# Side-chain changes in a minibinder against coenzyme PQQ synthesis protein D

A tryptophan near the C-terminus marks the binding site on the target, coenzyme PQQ synthesis protein D from Pseudomonadota. It lies beside an exposed strand edge and a helical surface, both contacted by a 67-residue minibinder. All structures and binding effects described here are computed, not measured.

Target sequence: MPSRVARRTRRVTAHHRRTQKGRHAMMPMPADAGPSARPRLSQLFRLHWEPGERVYVLRYPQGMVKLNPSAGEILSRCDGTRELDEIIDELEALFGASGLAPDVYRFIDHARQRGWLD

Starting binder: PVELEVEFDGDSLRAVVRDGREYATVYINSAGFFAEEASENPRLAREADEVIRIYRERIRRRRRRRR

Here is the predicted structure of the unmutated complex.
Amino acid sequence: MPSRVARRTRRVTAHHRRTQKGRHAMMPMPADAGPSARPRLSQLFRLHWEPGERVYVLRYPQGMVKLNPSAGEILSRCDGTRELDEIIDELEALFGASGLAPDVYRFIDHARQRGWLD
Amino acid sequence: PVELEVEFDGDSLRAVVRDGREYATVYINSAGFFAEEASENPRLAREADEVIRIYRERIRRRRRRRR
């Protein structure tokens, strides 16, 4: 079972996953990354709001990612100037909600894994 | 046929849909954050949409049980 790619249908997951080695969370060391990095959308992607369909779309040369408004609002703040906690605070204010941190962290982790963020 | 691999992390779903060497991913969580990588392959796009529909149905059933 060499891969940690969770082929299983649910459960677990590699809590630790992906990065088998050197898996310390900080990860890849972008020049301005710190313990709470300031995520920035990769220059390969462009984010738009599509009013008619009421979704955000993240475009790149081979395709696109369709995002609902909440997910797009996260990425629209990933411009390299905000730490994750600042992004979370802005989203909680925007949506009138609390307790979004775990979901935002998981979404950002997913976005990094997919290569949408630097 | 398209293959589907699904992983849950808490109430978040991450899925990979594959057709041969091409694939797409879907991410959804209960807070309503959703992303779907659209592929130029229409079979992948269609199956990714189906994953979203199934997840929404699961969440709707869970809320109904909590009345």

The binder's fourth strand pairs with the target backbone at M64, K66 and N68. Binder A35 and E37 meet the tryptophan, W116, while binder Y27 and F33 rest against the target's helices. Each variant is compared with the template, the best design up to that point.

## Y27F+E36Q

The Y27F+E36Q variant's predicted engagement with the target intensifies. On the third strand, F27 keeps the tyrosine's contacts with target R106, F107 and H110, so the hydroxyl seems dispensable. Q36 gives up a salt bridge to target K66 but preserves the backbone pairing, and binder F33 loses contact with target F107. These contacts do not explain the gain. Both changes enter the template.

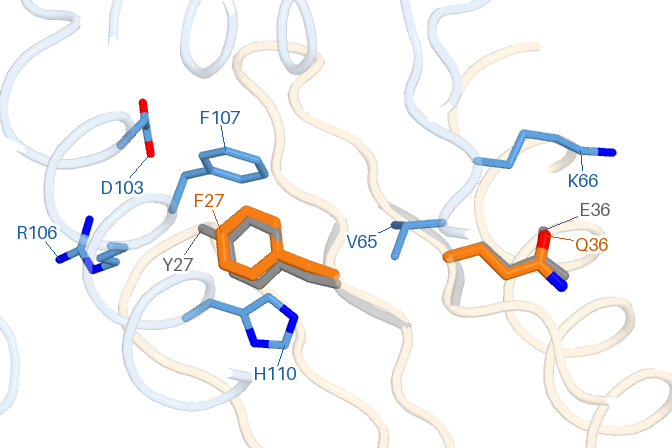
Y27F+E36Q near target K66, R106, F107 and H110, with old side chains gray, new ones orange and target residues blue. Throughout, dashed lines are the polar contacts of just the one model drawn; the text follows the consensus of the predictions, so the two can differ.

## F33L+F34Y+E37A

The predicted effect of F33L+F34Y+E37A on binding is strongly unfavorable, and no reliable pose emerges. In the template, F33 sits among target S70, A71, I74, D103 and V104, F34 pairs with target N68, and E37 touches target V65 and W116 while forming a salt bridge with R114. Shrinking two of these side chains plausibly undermines the fourth strand, though the individual effects cannot be separated.

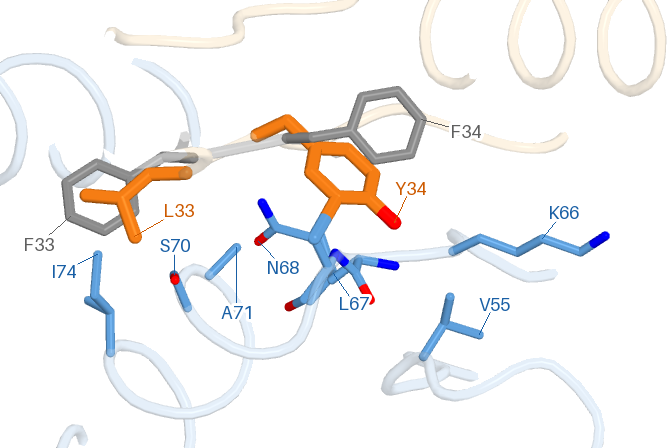
F33L+F34Y beside target K66, L67, N68, S70, A71 and I74.

## A35K

With A35K, the binder likely ranks far below the template, and its placement becomes uncertain. The alanine's methyl group lies against target W116. A long, charged lysine probably cannot fit this nonpolar spot without disturbing the strand pairing on either side.

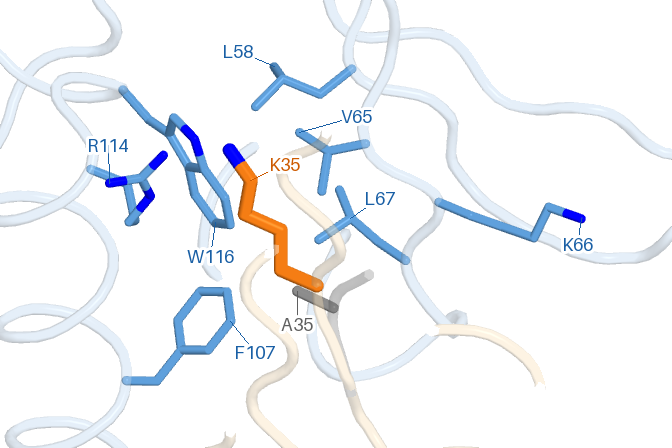
A35K, laid onto the template's pose, among target V65, L67, F107 and W116.

## P1S+L4V

With P1S+L4V, the binder appears in the model to bind more tightly. Neither the N-terminal position nor position 4, on the first strand, contacts the target steadily before or after. Elsewhere, binder S12 meets target R106 and binder N29 gains a hydrogen bond to target D103. The benefit is presumably indirect, perhaps from valine's preference for strands. Both changes are kept.

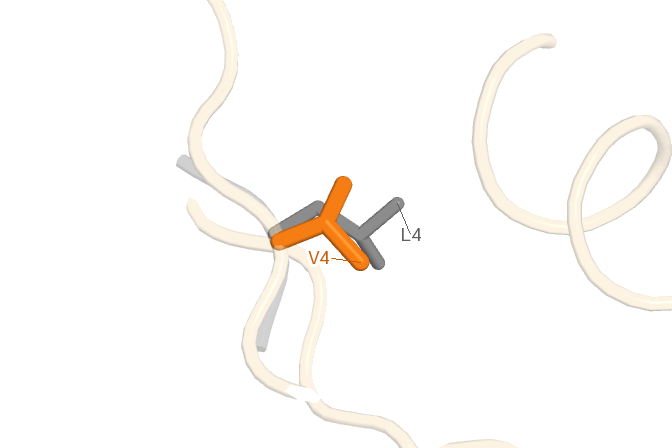
L4V, with no target residue close enough to be drawn.

## T25D

Once T25D is introduced, the design becomes a much weaker predicted binder. The third-strand threonine lies against target R114, and aspartate keeps that contact and adds a salt bridge. However, the pose shifts and binder N29 loses its hydrogen bond to target D103. Aspartate suits strands poorly and is costly to strip of water, which may outweigh the new charge pair.

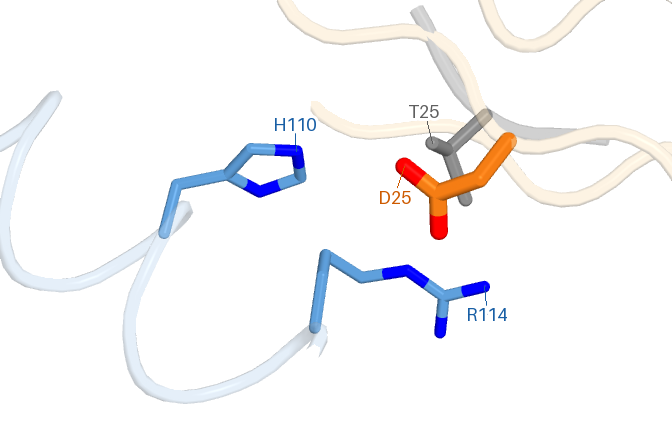
T25D next to target H110 and R114.

## F33L

The F33L variant's engagement with the target likely fades. Leucine still reaches target S70, I74 and D103, and trades V104 for A71 and F107. The pose moves, bringing binder F34 against target K66 and L67 and breaking the N29 hydrogen bond to target D103. The flat ring probably fills this pocket better. Leucine alone does not reproduce the large drop predicted for F33L+F34Y+E37A.

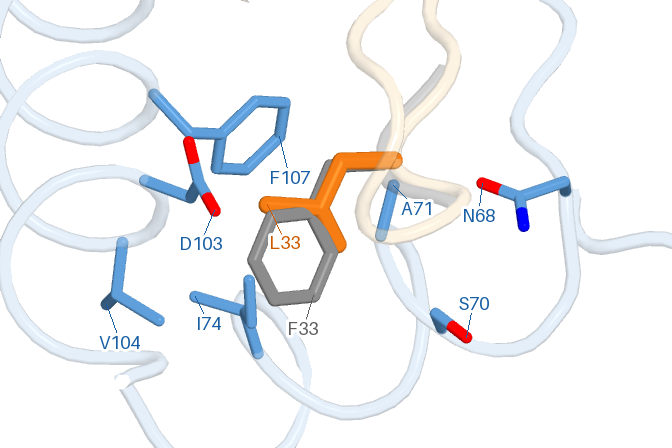
F33L among target S70, A71, I74, D103, V104 and F107, with the old binder laid onto the new pose.

## Y23Q+A31K+G32N

For Y23Q+A31K+G32N, the computed verdict on binding is strongly unfavorable, with no dependable pose. In the template, Y23 only grazes target R114, the loop residue A31 touches target D103, and G32 makes backbone hydrogen bonds to target N68 and S70. Larger side chains may crowd this close-fitting turn, although no change is tested alone.

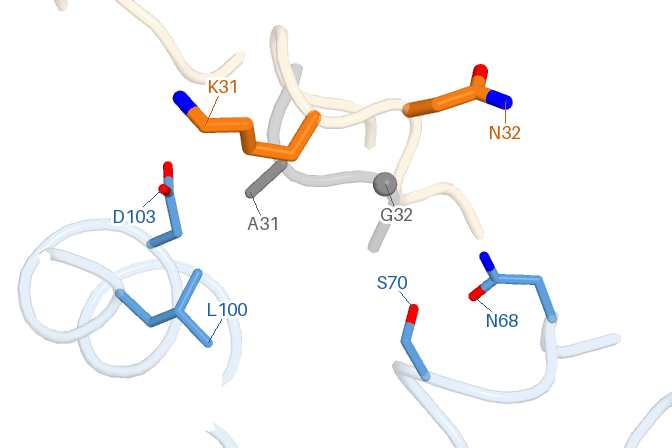
A31K+G32N, laid onto the template's pose, near target N68, S70, L100 and D103.

## A38M

With A38M, the binder is predicted to rank above the template. Just past the fourth strand, methionine retains the backbone pairing and contact with target M64 and also reaches K66, probably covering the nonpolar parts of both side chains. As the pose adjusts, binder F33 meets target A71, A35 meets target L67, and E37 hydrogen-bonds to target W116. Binder S12 and T25 lose their contacts with target R106 and R114, respectively. A38M is carried forward.

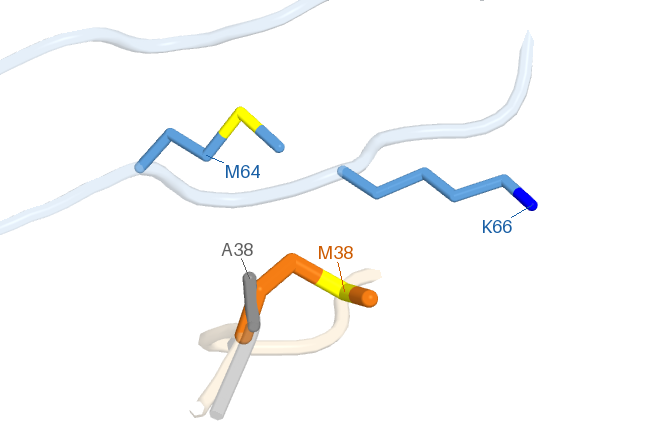
A38M alongside target M64 and K66.

## D11E+E22D+I52L

With D11E+E22D+I52L, modelled binding becomes tighter. In its loop, D11 has no steady partner, whereas the longer glutamate forms a salt bridge with target R106. Positions 22 (third strand) and 52 (helix) remain without steady contacts. In the shifted pose, binder N29 hydrogen-bonds to the backbone of target D103 and F33 regains target F107, while binder D9, Y23 and G32 lose hydrogen bonds. The salt bridge is a plausible but unisolated cause. All three changes join the template.

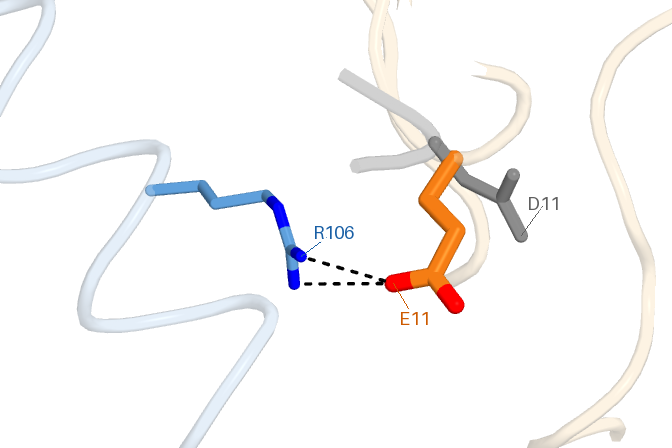
D11E facing target R106, with the old binder laid onto the new pose.

## L44I+R61E

Once L44I+R61E is introduced, the design is expected to be a weaker binder. Neither position, in the helix and the tail respectively, has a steady target contact in either form. Yet the pose shifts, and binder E11 leaves target R106 to sit near the like-charged D103. Binder F34 gains contacts, but F33 loses target A71 and A35 loses target L67. The effect seems indirect.

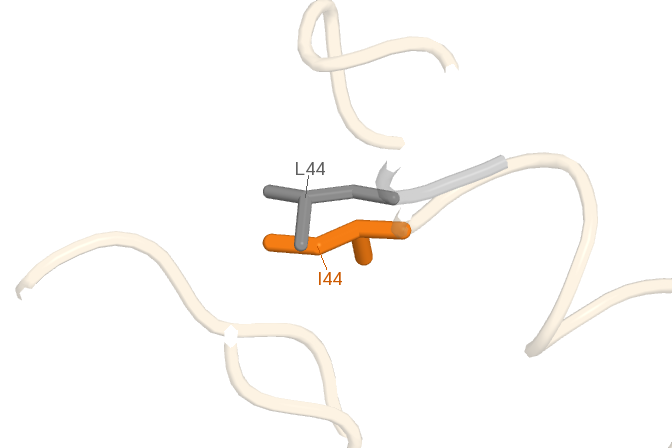
L44I, with no target residue within drawing range.

## E5R+Y23A

The E5R+Y23A variant's predicted engagement fades sharply. Position 5, on the first strand, has no steady contact with either charge, and alanine removes Y23's light touch on target Y60 and R114. The binder repositions, losing the E11 salt bridge to target R106 and the E37 contact with target W116. The small local differences do not account for so large a drop.

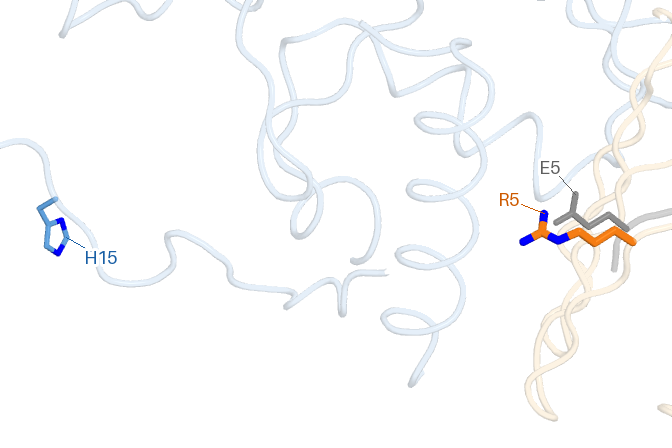
E5R near target H15.

## I28V+S30G

The computed effect of I28V+S30G on binding is unfavorable. Third-strand position 28 makes no steady contact, and loop position 30 brushes target D103 as either serine or glycine. The pose moves and the salt bridge between binder E11 and target R106 breaks. A smaller side chain and a more flexible turn may loosen the binder's sheet.

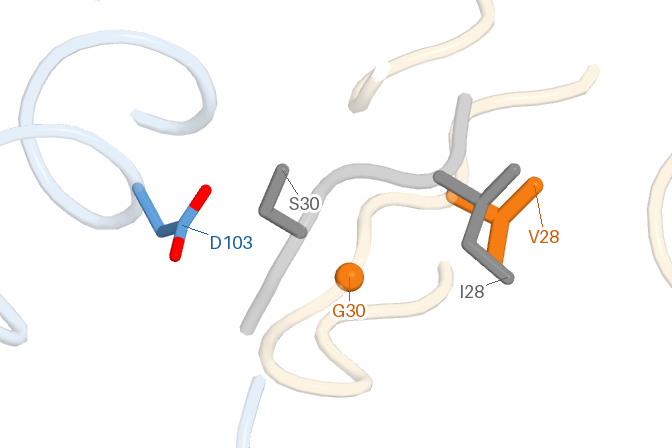
I28V+S30G near target D103.

## Q36Y+R63I

With Q36Y+R63I, the binder likely ranks far below the template and has no well-defined pose. Q36 pairs with the backbone of target K66, and R63, in the tail, grazes target G99 and D103. Tyrosine could in principle keep the backbone bonds, so its bulk or the altered tail may be responsible.

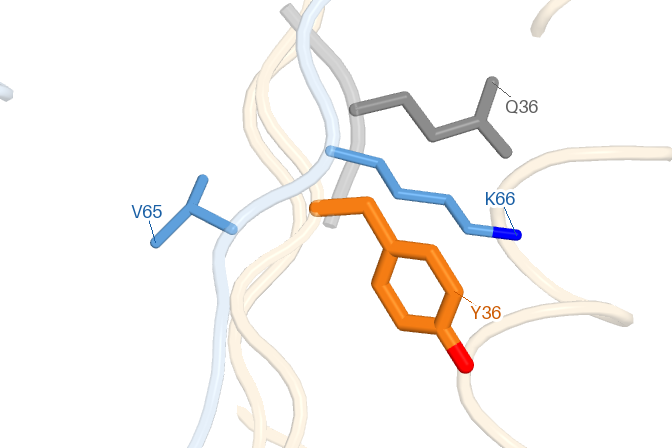
Q36Y beside target V65 and K66.

## R14D+F27M+A35F

With R14D+F27M+A35F, predicted binding is much weaker, and the model finds no trustworthy pose. In the template, second-strand R14 lies along target H110 and hydrogen-bonds to Q113, F27 covers target R106, F107 and H110, and A35 touches target L67 and W116. Crowding at position 35 would agree with A35K, but losing the arginine or the ring could also contribute.

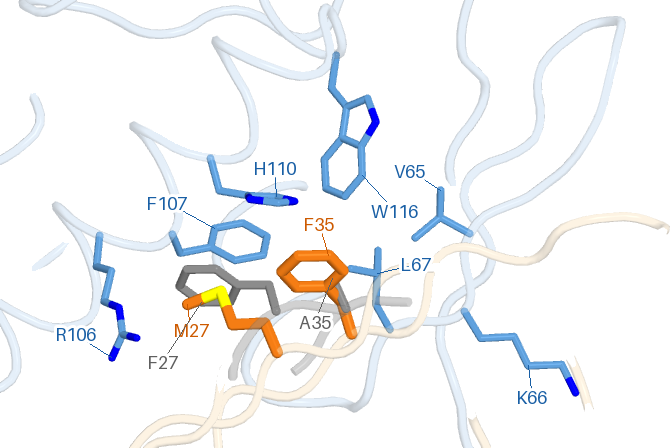
F27M+A35F among target V65, L67, R106, F107, H110 and W116.

## E11D+R64A

Once E11D+R64A is introduced, the design becomes a weaker binder in the prediction. The shorter aspartate no longer bridges to target R106, and tail position 64 has no steady contact either way. In the altered pose, binder R14 pairs with target D109 and G32 bonds to target S70, but N29 loses the backbone of target D103. This supports a need for glutamate's reach, although R64A confounds the comparison.

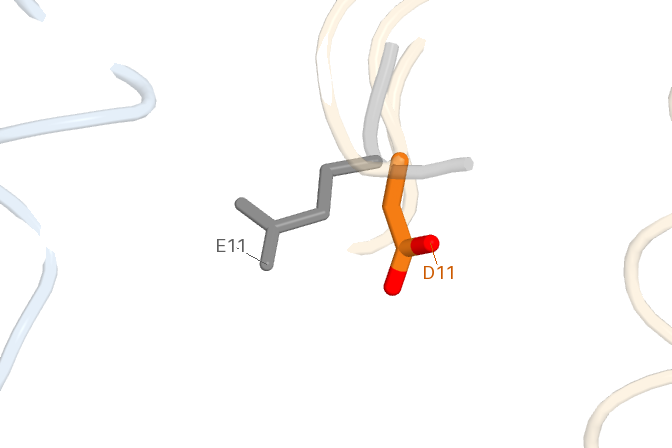
E11D, with the old binder laid onto the new pose and no target residue near enough to draw.

## E7R+F8Y+Y23N

The E7R+F8Y+Y23N variant's engagement likely fades steeply. On the first strand, R7 replaces a salt bridge to target R17 with a like-charge contact, while position 8 has no steady partner. N23 gains a hydrogen bond to target R114. As the pose shifts, binder R14 trades target H110 for R106 and D109, E11 leaves target R106 and nears D103, and N29 loses its backbone partner. Repulsion from target R17 is a plausible contributor.

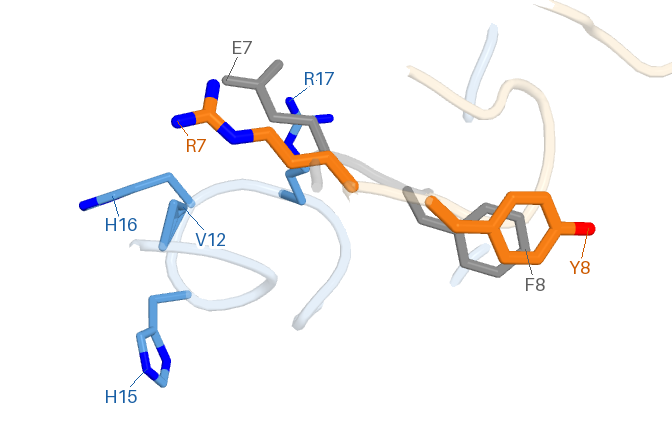
E7R+F8Y near target V12, H15, H16 and R17.

## What the target favors

The best design carries P1S+L4V+D11E+E22D+Y27F+E36Q+A38M+I52L. It is predicted to bind far better than the starting binder, with a confidently modelled interface.

Final binder: SVEVEVEFDGESLRAVVRDGRDYATVFINSAGFFAQEMSENPRLAREADEVLRIYRERIRRRRRRRR

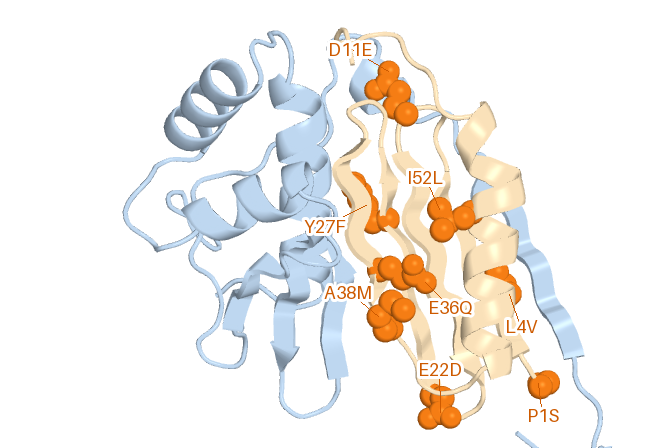
The final complex, with the target pale blue, the binder pale orange and side chains that differ from the start shown as orange spheres.

The predictions favor a binder strand that pairs, through positions 34, 36 and 38, with target N68, K66 and M64. Along it, they favor phenylalanine at 33 in the pocket around target I74, V104 and F107, a small alanine at 35 against target L67 and W116, and methionine at 38 over target M64 and K66. The best design also places F27 and R14 against target H110, and acidic side chains opposite target arginines: E7 at R17, D9 and E11 at R106, and E37 at R114. These preferences are less certain because their variants combine changes.

The predictions disfavor lysine at 35, leucine at 33 and aspartate at 25, despite its added salt bridge. Combined changes also advise caution with bulk at 31, 32, 35 and 36, positive charge at 7, and replacement of Y23. Even positions without target contacts deserve care, since changing them can shift the modelled pose.